Client: I am looking at a minibinder for SfmC, a probable fimbrial chaperone from Escherichia coli.

Target: AGGIALGATRIIYPADAKQTAVWIRNSHTNERFLVNSWIENSSGVKEKSFIITPPLFVSEPKSENTLRIIYTGPPLAADRESLFWMNVKTIPSVDKNALNGRNVLQLAILSRMKLFLRPIQLQELPAEAPDTLKFSRSGNYINVHNPSPFYVTLVNLQVGSQKLGNAMAAPRVNSQIPLPSGVQGKLKFQTVNDYGSVTPVREVNLN

Starting design: VRLRWKMKQELRLNLDEGEDFIIYFTVDGRRYRIEEKVEGFDPNEDLRAQTVDFVLAAVQREVPEVTGDDVED

Predicted complex (target, then binder):
Amino acid sequence: AGGIALGATRIIYPADAKQTAVWIRNSHTNERFLVNSWIENSSGVKEKSFIITPPLFVSEPKSENTLRIIYTGPPLAADRESLFWMNVKTIPSVDKNALNGRNVLQLAILSRMKLFLRPIQLQELPAEAPDTLKFSRSGNYINVHNPSPFYVTLVNLQVGSQKLGNAMAAPRVNSQIPLPSGVQGKLKFQTVNDYGSVTPVREVNLN
Amino acid sequence: VRLRWKMKQELRLNLDEGEDFIIYFTVDGRRYRIEEKVEGFDPNEDLRAQTVDFVLAAVQREVPEVTGDDVED
């Protein structure tokens, strides 16, 4: 057995970088995968200001390939991160004759990764951003104020005994997290850092 | 109706984004495509078995008479 894996779960693109890279590794002994990659903006549309090379290739058994990501657009906000999404689709590359006339199934996996275009002149540190968040309850919502210039990914959210879905606090704005009626208790959460690691549990009072 | 399938990918759950499955299958010459967001997986349990069950359930919603095996060589 074996499989195909990406070298990261999110990408940090320094705003002045000519390019950045992420590897993709095929640890399967015998199988080839067709790999197709592209970047979308927040509207779910392909983003013309990014180039991925190569956008389409065959990942050979026991190989590693480098995806290079190049920003070619105009300067974006200098005071906060801009968010994009990298998509990587993998499917086993099989001989067409092996599929002919058969009842068969192929599974393709589409992996989505956050791509943060990060200004270089920020005074704040990404690792400190989770500690800057301000939380409050308003009706059936948790308000999250993120004064930092970084997106903060929230995971393993729980209020009292009620588990909540993942969330992301956009930089320098308020965001809302749905909270079912009647739920009481402290908010517990963890974050995901630049390296894809889950940070220690944080606990805050909601009003 | 029996489907042959070789699951060749290792599933790695992205804690904050997850992954989508795109399922291509052919039954009696007719081609199908289903796209599903991966949901409800327990990362502490057998992910391969959960994937097989998830995919088969999606296929059976489209073609109820299908029975399928994940066949690995």

How does it sit?

Consultant: The binder's second strand pairs with the target's backbone from V104 to L110, and its first strand bonds to target N103 and L105. Binder W5, F21, I23, F25 and V55 gather around target L105 and L107, while loop residue D16 forms salt bridges with target R10 and K114. All structures and binding effects here are computed predictions, not laboratory measurements.

Client: In the first trial, how does the binder with I23→Y, F25→L and E35→M stack up against the start?

Consultant: It is predicted to fall far behind. The pose shifts, positions 23 and 25 leave target L105, and 35 loses its marginal contact with target L110. Disturbed hydrophobic packing is a plausible cause, though no single replacement can be blamed.

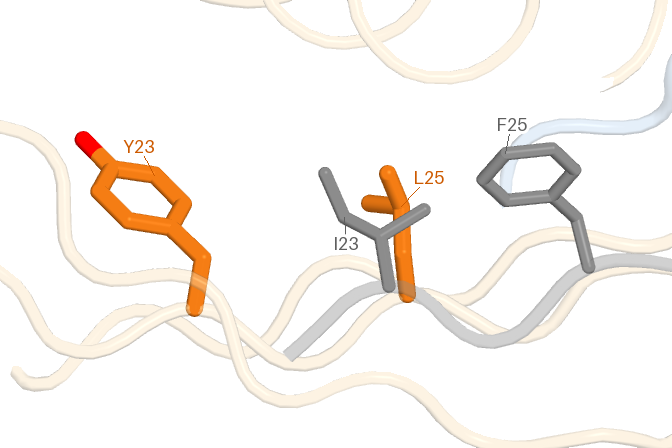
I23→Y and F25→L, with the old binder overlaid on the new pose and no target residue near enough to draw; close-ups show old side chains gray, new ones orange and target residues blue. Dashes in these pictures mark polar contacts in a single prediction; a bond that most other predictions lack is treated as absent in the text.

Client: Does K8→N strengthen the binder's modelled hold?

Consultant: No, predicted binding weakens. This loop lysine lies against target E31, F33 and P92, whereas asparagine keeps only F33. Losing the salt bridge to target E31, with nothing replacing it, may be the cost.

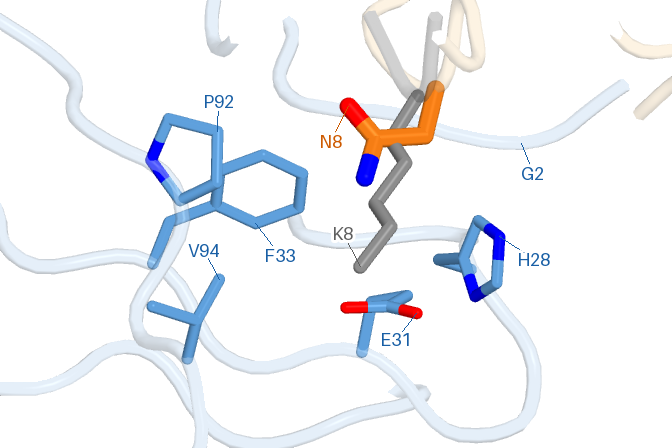
K8→N with target E31, F33 and P92.

Client: Do R12→F, N14→Q and Y24→Q strengthen predicted binding?

Consultant: No, it is computed to be much weaker. Both new loop residues find packing, F12 around target L6 and Q14 against target T9 and G196. Strand position 24 keeps its backbone bond but loses target K89 and I91, which may outweigh those gains.

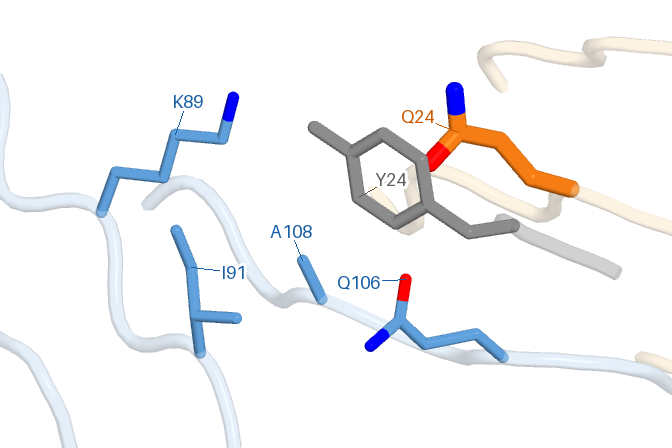
Y24→Q with target K89, I91 and Q106.

Client: Do N14→D, L15→P and I34→T reduce the expected affinity?

Consultant: Yes, predicted affinity drops sharply. Position 14 trades a hydrogen bond to target R112 for a salt bridge with target R10. Proline, lacking an amide hydrogen, loses the backbone bond to target N166 and meets target V192 and V198. Position 34 stays off the interface. This trial cannot separate their effects.

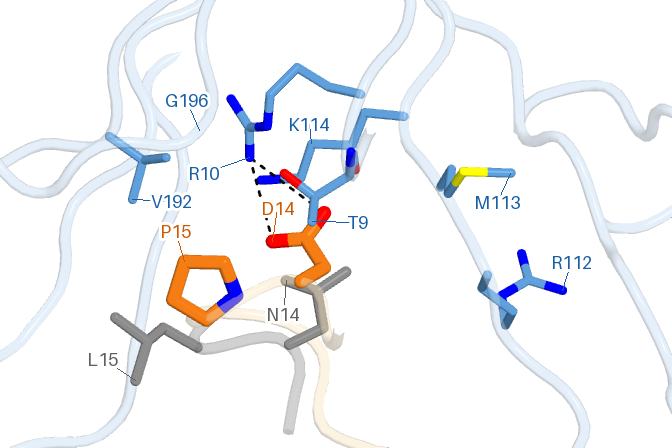
L15→P and N14→D with target R10, R112 and V192.

Client: How does I22→L compare with the best design so far?

Consultant: It falls behind in the prediction. Leucine retains the contacts with target K89 and A108, but binder Y24 loses target K89 and I91. The different branching may unsettle that strand neighbour.

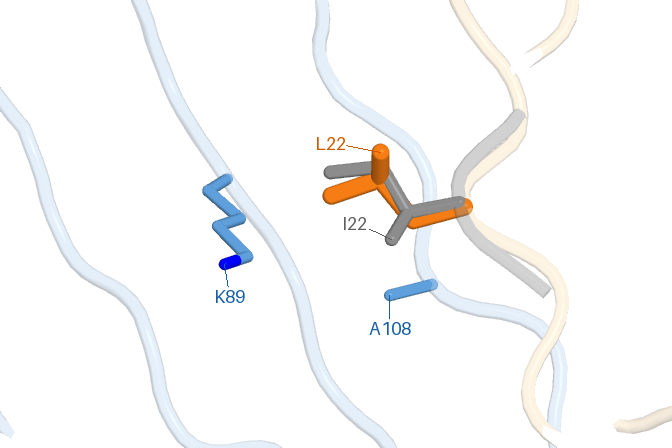
I22→L with target K89 and A108.

Client: Does N14→D alone tighten the modelled grip?

Consultant: No, predicted binding stays roughly where it was. Aspartate gives up the bond to target R112 and only grazes target T9, so that bond seems dispensable.

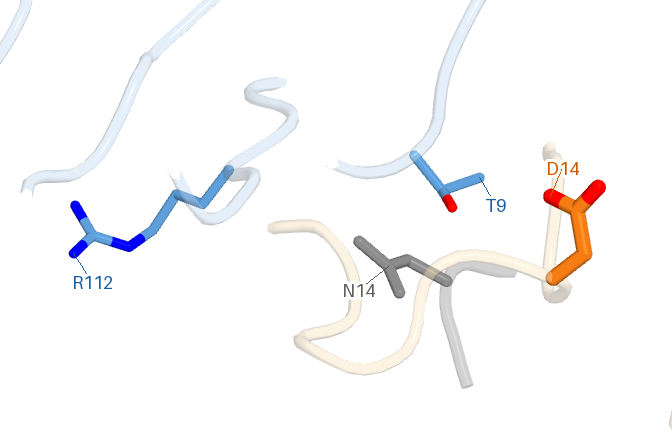
N14→D with target T9 and R112.

Client: Is T51→V expected to strengthen binding?

Consultant: No, it is expected to weaken it. Either residue at this helix position just brushes target L107, so the local contacts offer no explanation. Elsewhere, binder W5 loses target L107 and binder K8 its salt bridge.

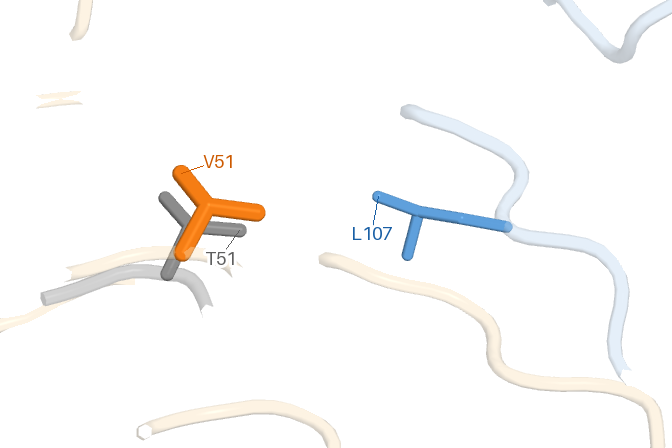
T51→V with target L107.

Client: Does D20→Y reduce predicted affinity?

Consultant: No, predicted affinity rises, and the replacement is carried forward. Tyrosine preserves the strand pairing and packing with target L110 and also reaches target R112. An aromatic ring can lie along an arginine, which may explain the gain.

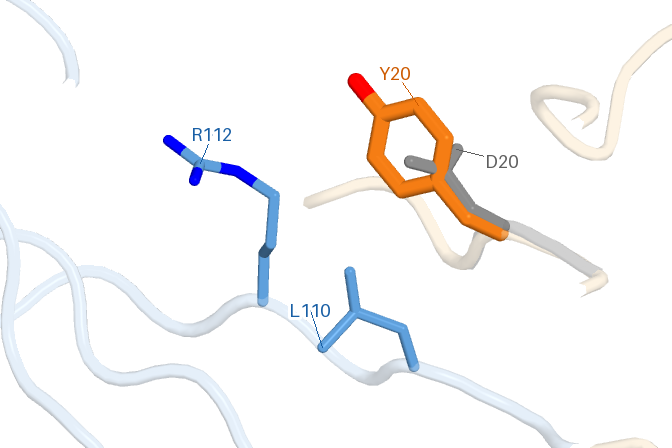
D20→Y with target L110 and R112.

Client: How does adding E19→Y, Y20→E and T26→V stack up against that design?

Consultant: It is predicted to be far behind. The old residues engage target I109 through R112, plus V104. The variant cannot be placed reliably, so its contacts are unknown.

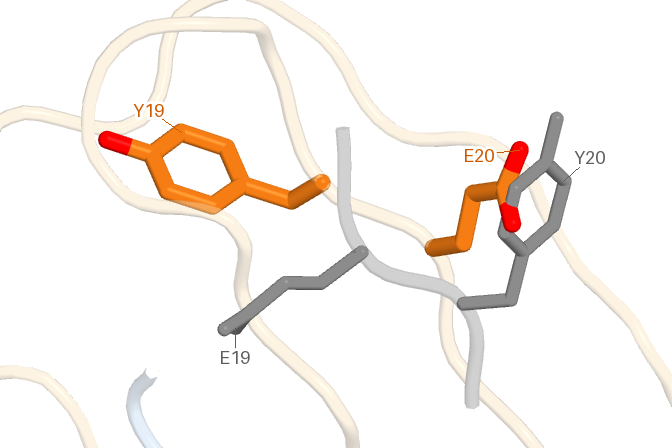
Y20→E and E19→Y, with the old binder overlaid on the new pose and no target residue near enough to draw.

Client: Does E17→I strengthen the computed hold?

Consultant: Yes, predicted binding strengthens, and this joins Y20 in the best design so far. The loop glutamate lies against target W85 and pairs with target R112; isoleucine instead settles against target T9, S111 and M113. That patch seems to suit a branched nonpolar side chain. Binder D16 also gains a hydrogen bond to target T9.

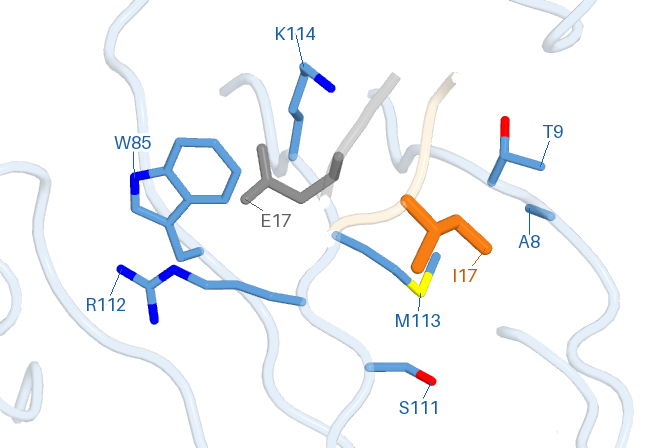
E17→I with target T9, W85, S111, R112 and M113.

Client: Do W5→M, L11→T and N14→L strengthen modelled binding?

Consultant: No, it is predicted to stay about the same, so they are not kept. Position 5 holds target L105 but releases L107, which binder M7 picks up, perhaps compensating. Position 11 still skims target I109, and 14 leaves target T9.

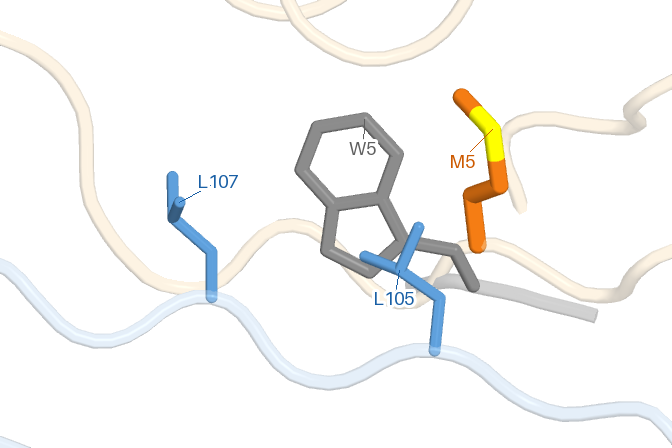
W5→M with target L105 and L107.

Client: Does E10→Y lower the expected affinity?

Consultant: No, computed affinity seems steady, and E10 stays. Tyrosine turns a glancing contact into packing against target A1 and G2, but covering this end of the chain apparently adds little.

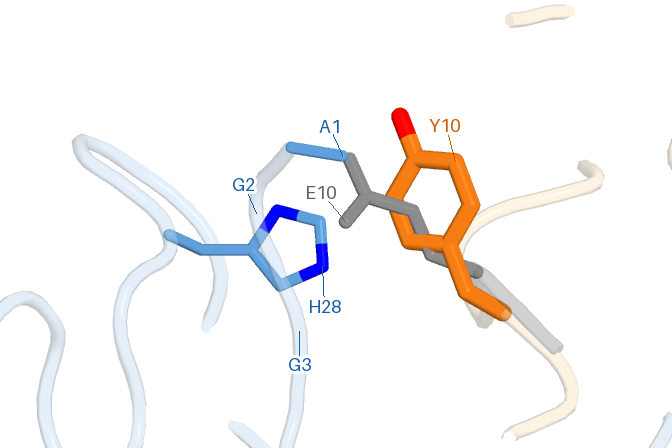
E10→Y with target A1, G2 and G3.

Client: Where do Q9→G, E10→S and D28→Y stand against the best design so far?

Consultant: Far behind, by prediction. Glycine loses glutamine's hydrogen bond to target L107 and most of its packing against target F33, P92 and I109. Serine bonds to target G2 and H28, and position 28 keeps its backbone bond to target N103. An emptier, more flexible loop may contribute, though the glycine is not tested alone.

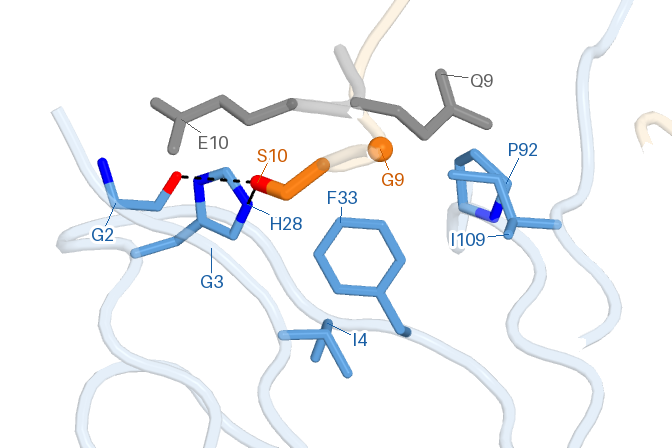
Q9→G and E10→S with target G2, H28, F33, P92 and I109.

Client: Do R4→S, Y20→M and I23→W firm up the predicted hold?

Consultant: No, modelled binding gets much weaker. Beforehand, R4 pairs with target N103 and L105, Y20 covers target L110 and R112, and I23 meets target L105. No dependable pose emerges afterwards, leaving the cause open.

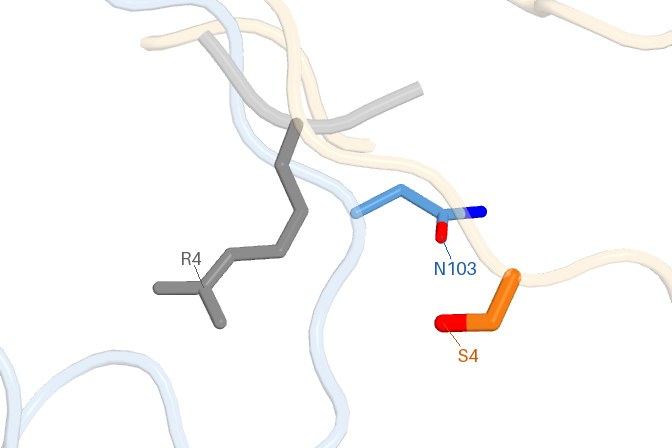
R4→S with target N103, the old binder overlaid on the new pose.

Client: Does V55→I strengthen computed binding?

Consultant: No, predicted binding probably weakens. Both residues reach from the helix to target L105 and L107, but binder W5 loses target L107 and binder R4 a backbone bond. The extra methyl group may crowd this cluster.

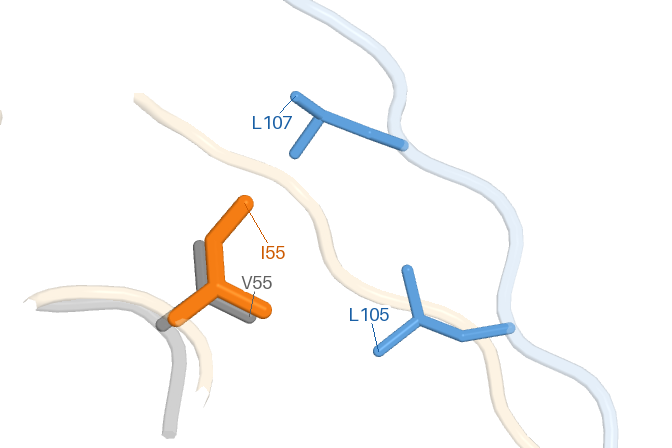
V55→I with target L105 and L107.

Client: Does D16→S reduce modelled affinity?

Consultant: Yes, it is predicted to decrease. Aspartate bridges target R10 and K114 and also contacts target T9 and V192; serine manages only a hydrogen bond to R10. This basic site appears to want a negative charge.

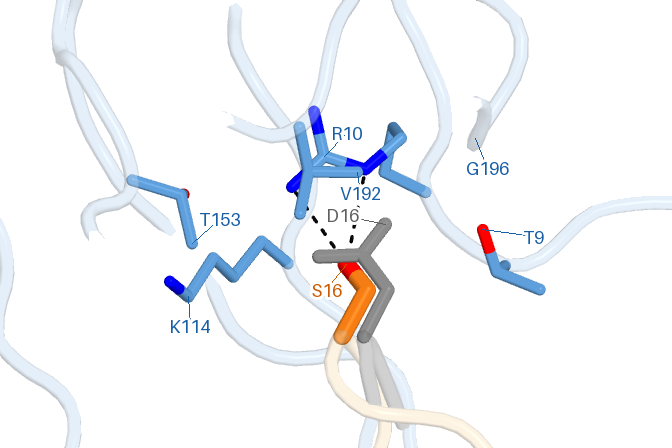
D16→S with target T9, R10, K114 and V192.

Client: How does the variant with K8→N, L15→P and G18→E compare with the best design so far?

Consultant: It is predicted to come out ahead, and all three are kept. E18 retains glycine's backbone bond to target R112, adding a salt bridge there and packing against target W85. N8 contacts target H28, E31, F33 and P92, while binder K6 takes over the salt bridge to E31. P15 loses the bond to target N166 and loosens against target V155. G18→E may supply the gain, but no trial isolates it.

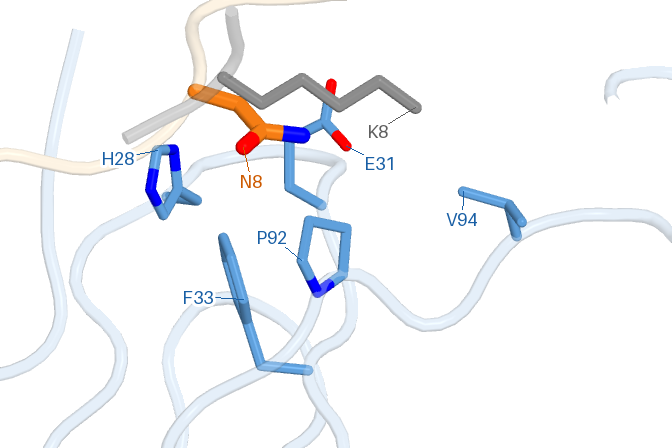
K8→N with target H28, E31, F33 and P92.

Client: Does T26→L strengthen the expected grip?

Consultant: No, predicted binding stays roughly level, so T26 remains. Leucine loses contact with target R102 but keeps the backbone bond to target V104, which may be this strand position's main job.

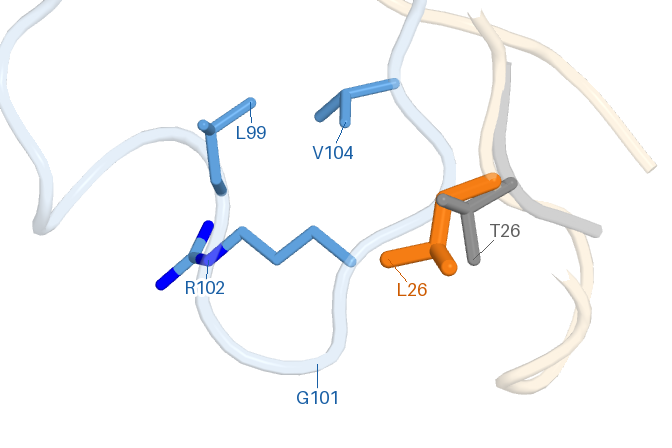
T26→L with target R102 and V104.

Client: Which design is best overall?

Consultant: The one carrying K8→N, L15→P, E17→I, G18→E and D20→Y. It is predicted to bind far better than the start, with a confidently modelled interface.

Final design: VRLRWKMNQELRLNPDIEEYFIIYFTVDGRRYRIEEKVEGFDPNEDLRAQTVDFVLAAVQREVPEVTGDDVED

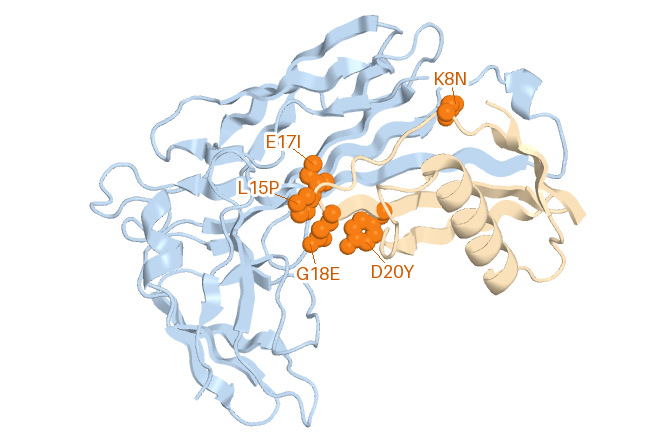
The final complex, target pale blue and binder pale orange, with side chains that differ from the start as orange spheres.

Client: What does this target want from a binder?

Consultant: The predictions favor backbone pairing along target N103 to R112, with hydrophobic binder residues at 3, 5, 21, 23, 25 and 55 covering target L105, L107 and I109. They favor an acidic residue at binder 16 facing target R10 and K114, isoleucine at 17 against target M113, and tyrosine at 20 beside target R112. Glutamate at 18 looks useful, although its support comes from a combination.

They also favor keeping binder I22, T51 and probably V55, where even modest replacements set the design back. Avoid stripping binder Q9 or Y24 of their packing, or reshaping I23 and F25, bearing in mind that these warnings rest on grouped replacements. Binder positions 10, 14 and 26 tolerate the single replacements tried, while giving up K8 seems acceptable only alongside other changes, perhaps when another lysine can pair with target E31.